Side-chain replacements in a minibinder against an ATP-grasp protein

The target was an ATP-grasp domain-containing protein from Nitrosopumilus sp.

Target sequence: MITGSEEVILGIKRDPSFGPVLMFGLGGIYVEIFKDISFGVAPLSYKEARKMIEKTSAYRILKGSRGRAPRDIDKIVDSLIRLGQLAIDYPQIQELDINPLFVLDEGQGSIIGDARMLLKN

Starting binder sequence: MKVKFLLPKIEFYEKTGGNKEIVIMFKEGVATFDDPAVSAVIIKDLDTDEPPKEYKVDNFEEYEELMEELAQ

Predicted starting complex, target first:
């Protein structure tokens, strides 16, 4: 557990029609709230990746509140863009999950918890 | 703009059936997208009943070398 962070999940999936798709959502016990997961088709622009985050309930938490500093949303955006390019560059990656990603305060980046990949021919 | 923690040369594919589940473990509290302090890789060959194999590494460079060797 990383103190002073918020947990999110980033992922790659492949859709038969759209190709590589990026996923974003809150981590932890929120797995059962799948309607709070956003999707974006790779490659992602900055604007597209940020919109993925802003569409989720995670954004309310990540942008901060009274007594709590905003988290590093820009680094999440950068990570989503990079993962999108990874999915394009490596078709062998059928699925990839970063769960959790520990999002630190604005300007401080994020810490990777674990990553899982499913590679297929 | 490349992601350094990525598997730039990993090709678990055609000869082995290519179906693998890979868990990448990171040193707690220090791994980032720009400096992915990898500590271990656990690989399950989904085409066999063999148990997952754990490969310990000391850093990202060793992780890259391992993945290249396994892709050969």
């Amino acid at each position: 557990m990383i103190t002073g962070s918020e947990e999110v999940i980033l992922g790659i999936k492949r859709d038969p029609s759209f190709g590589p798709v990026l996923m974003f959502g809150l981590g932890g016990i929120y797995v059962e709230i799948f309607k709070d997961i956003s999707f974006g088709v790779a490659p992602l622009s900055y604007k597209e990746a940020r919109k993925m985050i802003e569409k989720t309930s995670a954004y309310r938490i990540l942008k901060g509140s009274r007594g709590r500093a905003p988290r590093d949303i820009d680094k999440i955006v950068d990570s989503l863009i990079r993962l999108g390019q990874l999915a394009i560059d490596y078709p062998q990656i059928q699925e990839l999950d970063i769960n959790p990603l520990f999002v630190l305060d604005e300007g401080q980046g994020s810490i990777i918890g674990d990553a899982r990949m499913l590679l297929k021919n | 703009m490349k992601v350094k923690f990525l598997l730039p040369k990993i090709e678990f594919y055609e000869k082995t059936g290519g179906n693998k589940e890979i868990v990448i473990m990171f040193k707690e509290g220090v791994a980032t997208f720009d400096d992915p302090a990898v500590s271990a890789v656990i690989i399950k060959d989904l085409d066999t009943d063999e148990p997952p194999k754990e490969y310990k590494v000391d850093n990202f460079e060793e992780y890259e070398e391992l993945m290249e060797e396994l892709a050969q």

All structures and binding effects described here were predicted by computation, and none was measured.

1. The first mutant carried L6→A, E21→D and I22→Y. Binder L6, in the first helix, rested on target L86. In the first strand, E21 grazed target R116 and M117, while I22 lay against target M117 and L119 and shared a backbone hydrogen bond with M117. The mutant came out far behind the starting design in the prediction. No reliable binding arrangement emerged, perhaps because alanine left a gap or tyrosine crowded the strand.

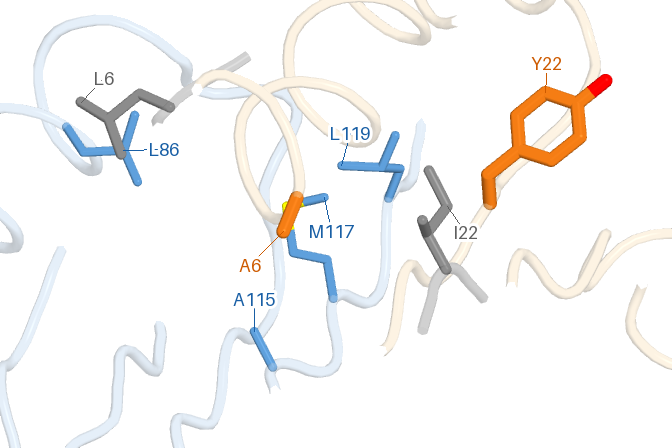
I22→Y and L6→A are overlaid on the earlier pose near target L86, M117 and L119, with old side chains gray, new ones orange and target residues blue. Throughout, dashed lines are the polar contacts of just the one model drawn; the discussion ignores those that don't recur across predictions.

2. N19→R and I22→V altered strand residues touching target K120 and the M117/L119 pair, respectively; A31→N altered a loop residue whose backbone bonded to target I112. The prediction put this mutant far behind, with no dependable placement. Valine may have been too short for the hydrophobic pair, although its effect was not isolated.

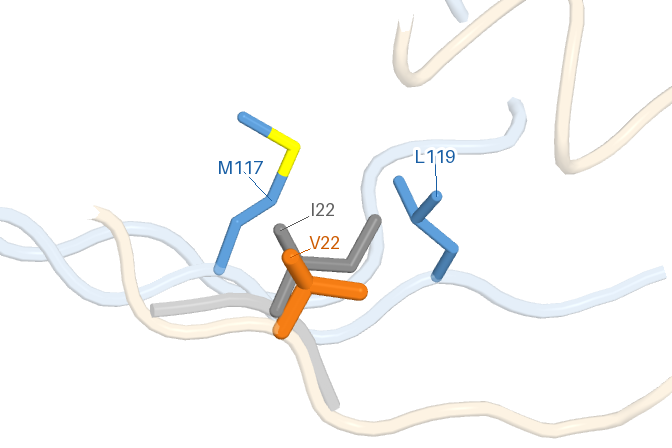
I22→V is shown beside target M117 and L119.

3. E11→Q changed a helix residue without lasting target contact, and I22→K changed the strand residue facing target M117 and L119. The pair finished far behind, and the modelled complex was uncertain. Burying a charge against two nonpolar side chains was the likelier cost.

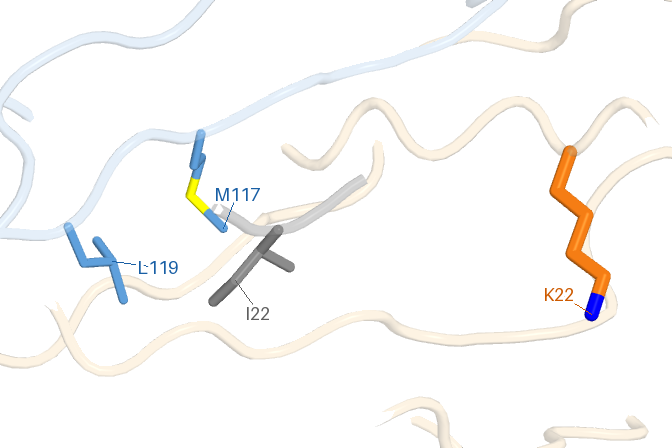
I22→K is overlaid on the earlier pose beside target M117 and L119.

4. F12→L, G17→F and V23→F came together. Helix residue F12 had leaned on target L119, loop residue G17 had brushed target N121, and strand residue V23 had met target R116. This combination fell far behind and could not be placed reliably. Added bulk or the loss of glycine's flexibility may have contributed.

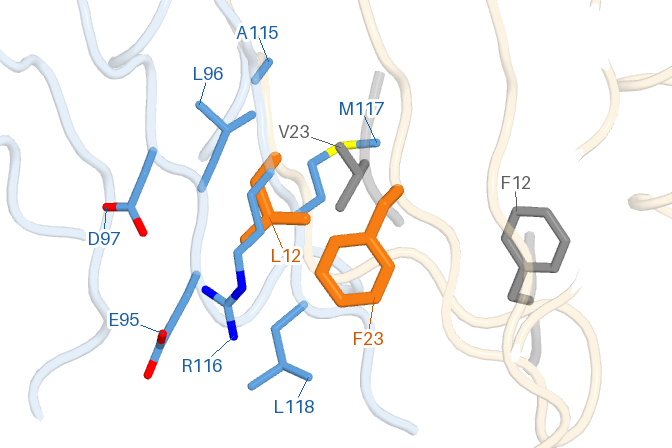
V23→F and F12→L are overlaid on the earlier pose near target D97, R116 and M117.

5. L7→I and E11→A in the helix accompanied V30→M in a loop. L7 and V30 had only grazed target Y90 and I111, respectively, and E11 had no steady partner. The mutant came out about level and was not kept. Binder I7 settled against target Y90, but these peripheral changes apparently mattered little overall.

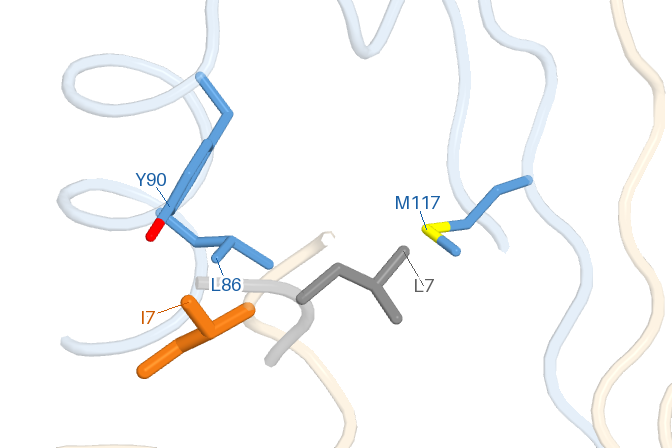
L7→I is shown with target L86, Y90 and M117.

6. K2→A replaced a loop residue skimming target R82, E14→D a helix residue without steady contact, and I24→E a strand residue bonded through its backbone to target A115. The prediction left them far behind, without a trustworthy complex. Glutamate could offer the same backbone bond, so its charge or weaker preference for strands was a plausible cause.

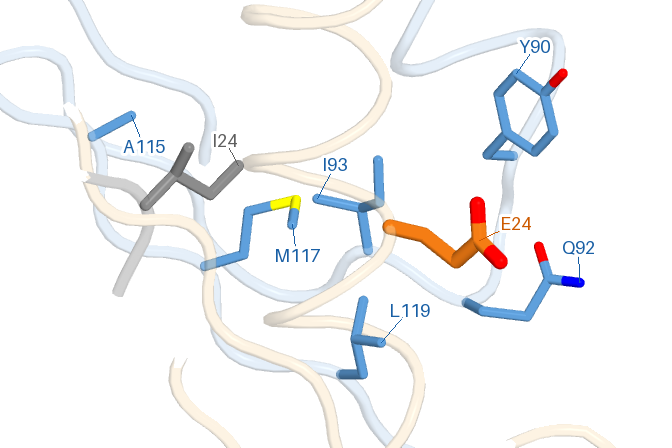
I24→E is overlaid on the earlier pose near target A115, M117 and L119.

7. I24→R changed the same partner of target A115, while F33→L changed a loop residue nestled among target S79, L83, I98 and I112. The mutant came out far behind. Its placement was unresolved, possibly because the strand gained a charge or leucine filled the largely hydrophobic pocket less completely.

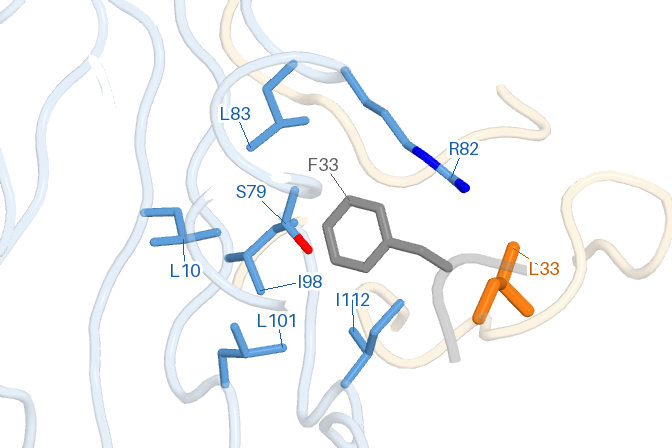
F33→L is overlaid on the earlier pose among target S79, L83, I98 and I112.

8. I22→K, facing target M117 and L119, was combined with the loop replacements V3→I and T32→V. V3 had rested on target R82, and T32 had skimmed target S110 through I112. This mutant trailed far behind, with no credible arrangement. The parallel with mutant 3 cast further suspicion on the lysine.

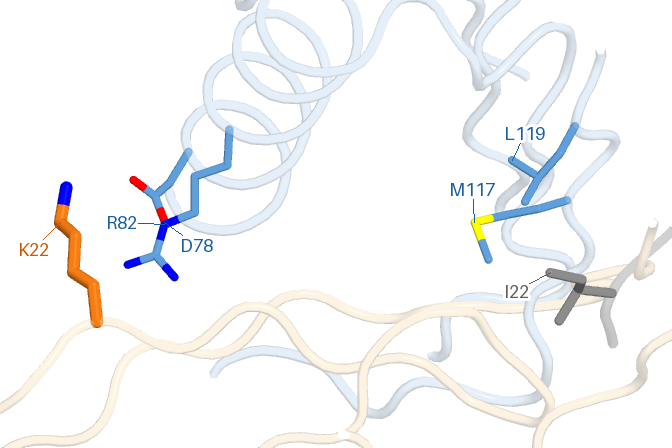
I22→K is overlaid on the earlier pose, with target R82, M117 and L119 drawn.

9. K20→Y and M25→H in the strand joined A31→S in the loop. K20 and A31 had made backbone hydrogen bonds with target L119 and I112, respectively; M25 had scarcely reached target D114. The mutant came out ahead and became the best design so far. Both backbone bonds survived, and H25 hydrogen-bonded to target D114, suggesting that a polar donor suited this carboxylate. Binder Y13 and G17 also engaged target N121, and binder E28 bonded to target M1, although I22 lost its packing against target M117.

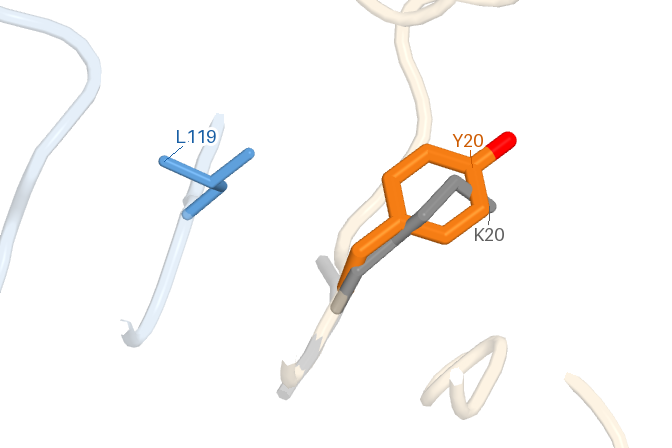
K20→Y is shown beside target L119.

10. On this new background came M1→A, Y13→T and I22→L. The binder's terminal M1 had lain against target R82, and I22 had paired with target M117. Helix residue Y13 had covered target Q92 and L119 through N121, hydrogen-bonding to the K120 and N121 backbones. The prediction placed the mutant ahead, and all three replacements were carried forward. L22 kept the backbone pairing and reached target L119; T13 touched that leucine too, and the backbones of T13 and binder G18 bonded to target N121. These gains may have outweighed the reduced contact at positions 1 and 13 and the loss of binder E28's bond.

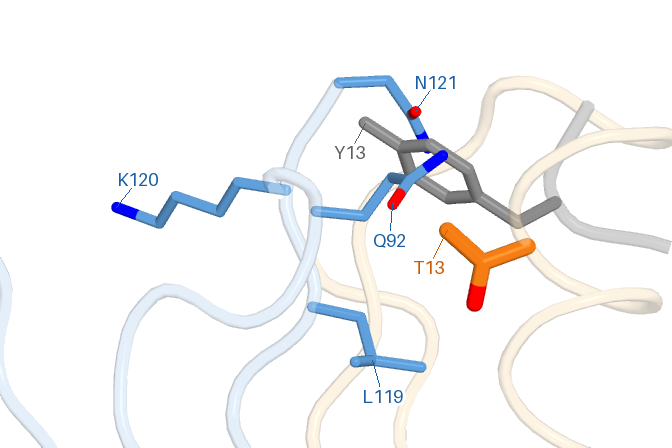
Y13→T is shown with target Q92, L119, K120 and N121.

11. E21→K replaced a strand residue that now formed a salt bridge with target R116, and F33→H replaced the ring among target S79, L83, I98 and I112. The pair landed far behind the best design so far. No reliable complex was modelled; repulsion from the arginine or a polar ring in the pocket could each explain this.

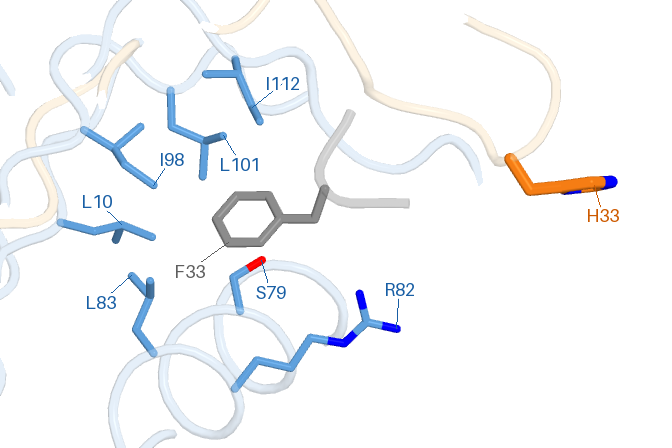
F33→H is overlaid on the earlier pose among target S79, L83, I98 and I112.

12. A1→M accompanied the helix replacements K9→Y and T13→M. A1 had brushed target R82, K9 had brushed target M117 and L119, and T13 had contacted target L119 and N121. The mutant came out behind. Yet Y9 lay against target M117 and L119, and M13 against target Q92, L119 and N121. Position 13 lost its backbone bond, but the contacts offered no clear explanation.

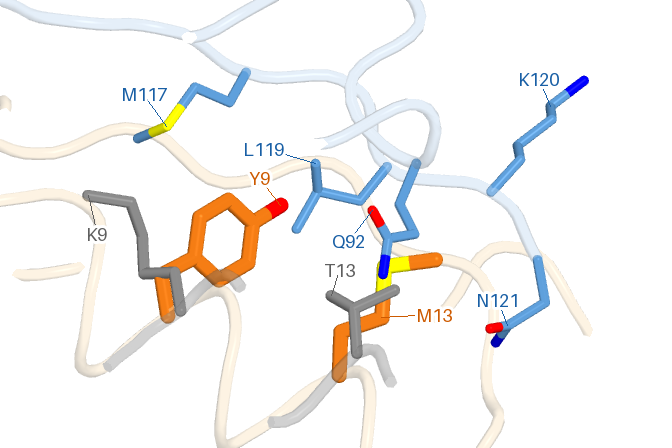
T13→M and K9→Y are shown with target Q92, M117, L119 and N121.

13. A1→M and T13→M, at those same sites, were joined by V23→T, where valine had lightly touched target A115 and R116. In the prediction this mutant fell far behind. Binder M1 met target R82, M13 met target Q92 and L119, and T23 remained a glancing contact. Comparison with mutant 12 suggested a cost from the polar threonine, the absence of Y9, or both.

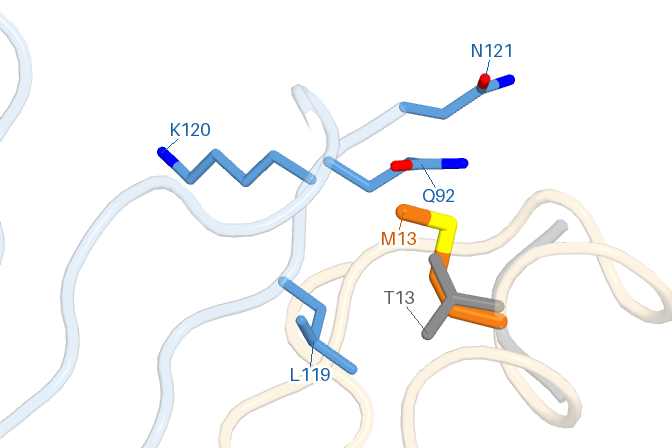
T13→M is shown with target Q92, L119, K120 and N121.

14. L7→M, T32→V and F33→Y changed residues that respectively rested on target Y90, skimmed target S110 through I112, and filled the pocket beside target L83 and I98. They came out far behind, with the binder's position uncertain. The pocket may have lacked room or a hydrogen-bond partner for tyrosine's hydroxyl.

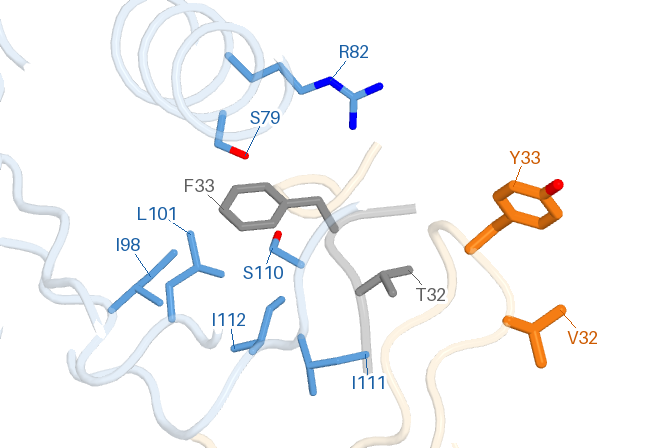
F33→Y and T32→V are overlaid on the earlier pose near target S79, I98, I111 and I112.

15. K9→Y and T13→M were combined with L22→I. K9 had grazed target M117 and L119, T13 had contacted target L119 and N121, and L22 had paired with target M117 while touching L119. This mutant moved ahead and became the best design so far. Y9 covered target M117, and M13 spanned target Q92 and L119 through N121. I22 kept only its backbone bond, but binder H25 gained packing against target D114, and F26 a backbone bond to target G113. Since mutant 12 shared both helix replacements, their value apparently depended on position 1 or 22.

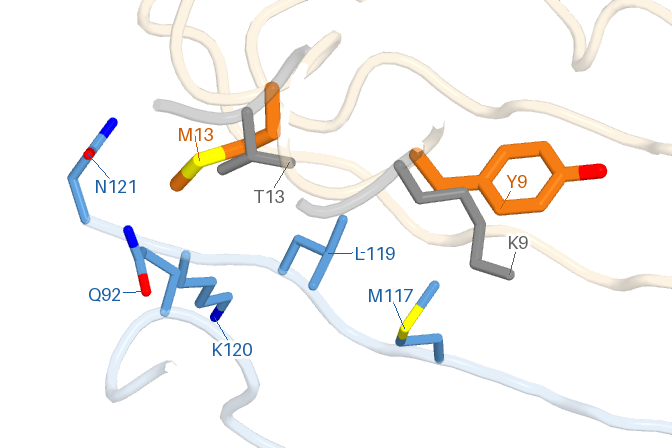
T13→M and K9→Y are shown near target Q92, M117, L119 and K120.

16. M13→Y, V23→I and H25→M followed. M13 had spanned target Q92 and L119 through N121, V23 had leaned on target R116, and H25 had hydrogen-bonded to target D114. The prediction put the mutant far behind. Y13 made hydrogen bonds to target K120 and N121, and I23 still met R116, but M25 hardly touched target D114. The helix also lost some contacts with target Y90, Q92 and I93. Losing the histidine's bond was a plausible cost, mirroring mutant 9.

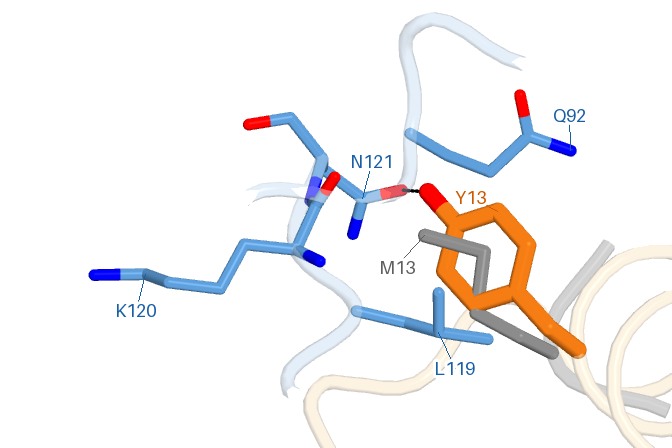
M13→Y is shown with target Q92, L119, K120 and N121.

17. L6→F and I10→W enlarged two helix residues: L6 now touched target L96 and M117, and I10 touched target Y90 and I93. The pair came out ahead and was kept. F6 reached target L86, Y90, I93, M117 and L119, W10 lay against target Y90, and binder F5 gained target I98 and A115. Fuller coverage of this hydrophobic surface probably outweighed contacts lost by binder L7 and M13, though neither replacement was tested alone.

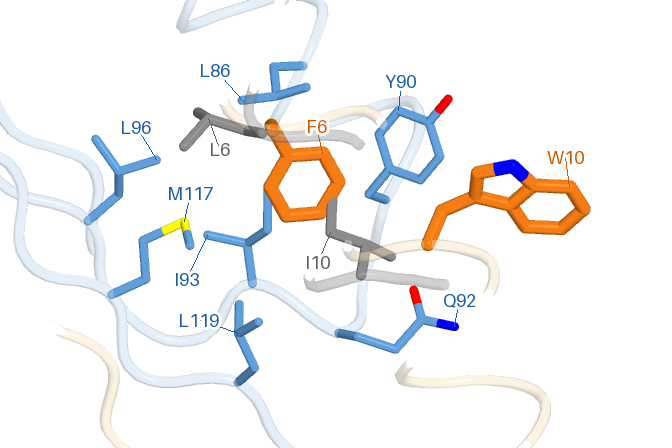
L6→F and I10→W are shown with target L86, Y90, I93, M117 and L119.

18. A1→P, E21→R and F33→N changed the residues resting on target R82, bridging to target R116 and occupying the pocket beside target I98, respectively. The mutant ended far behind, without a convincing arrangement. Charge reversal and a small polar amide in the pocket were both likely liabilities.

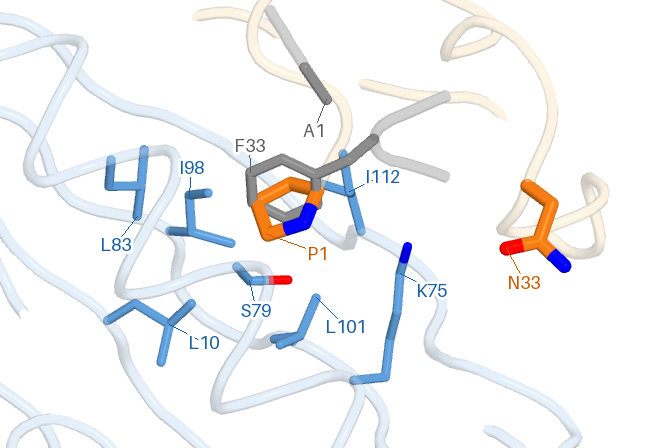
F33→N and A1→P are overlaid on the earlier pose, with target S79, L83, I98 and I112 drawn.

19. G17→I replaced the loop glycine grazing target N121, and E21→M replaced the salt-bridge partner of target R116. This pair came out far behind in the prediction and had no dependable placement. Methionine could not supply the charge, and isoleucine may have strained the turn between helix and strand.

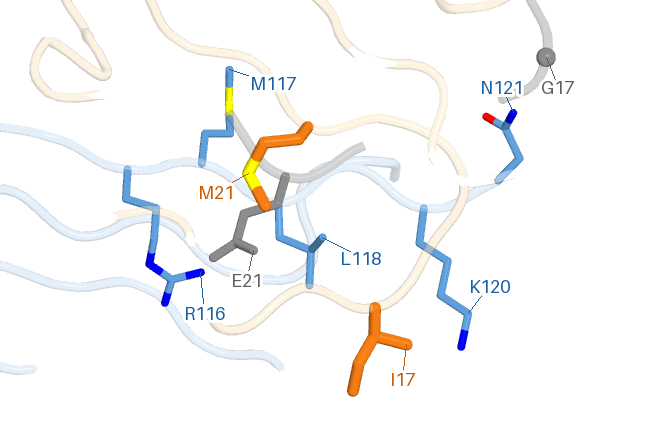
E21→M and G17→I are shown with target R116, M117, K120 and N121.

Mutant 17 was the best design overall, far ahead of the start in predicted binding and with a confidently modelled interface. It carried M1→A, L6→F, K9→Y, I10→W, Y13→M, K20→Y, M25→H and A31→S.

Final binder sequence: AKVKFFLPYWEFMEKTGGNYEIVIHFKEGVSTFDDPAVSAVIIKDLDTDEPPKEYKVDNFEEYEELMEELAQ

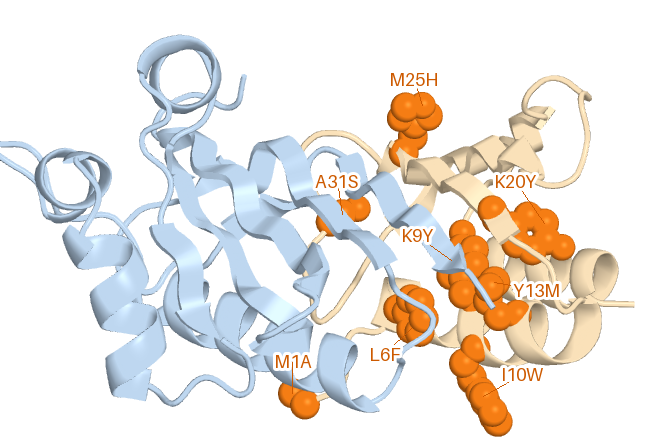
The final complex is shown with the target pale blue, the binder pale orange and side chains that differ from the start as orange spheres.

The predictions favored backbone pairing of binder positions 20, 22, 24 and 31 with target L119, M117, A115 and I112, respectively. Along the strand, they favored isoleucine or leucine at 22, valine at 23 and isoleucine at 24, with glutamate at 21 for target R116 and histidine at 25 for target D114. In the helix, aromatic residues at 5, 6, 9 and 10 and methionine at 13 covered the hydrophobic surface around target L86, Y90, A115, M117 and L119. In the loop, F33 filled its pocket, while D34, never varied, formed salt bridges with target K75 and R82.

Because replacements always came in groups, individual preferences remained inferences. Within that limit, the predictions argued against charge at binder positions 22 and 24, bulk in place of G17, and giving up E21, V23, H25 or F33, for which no substitute tried appeared in a mutant that came out ahead.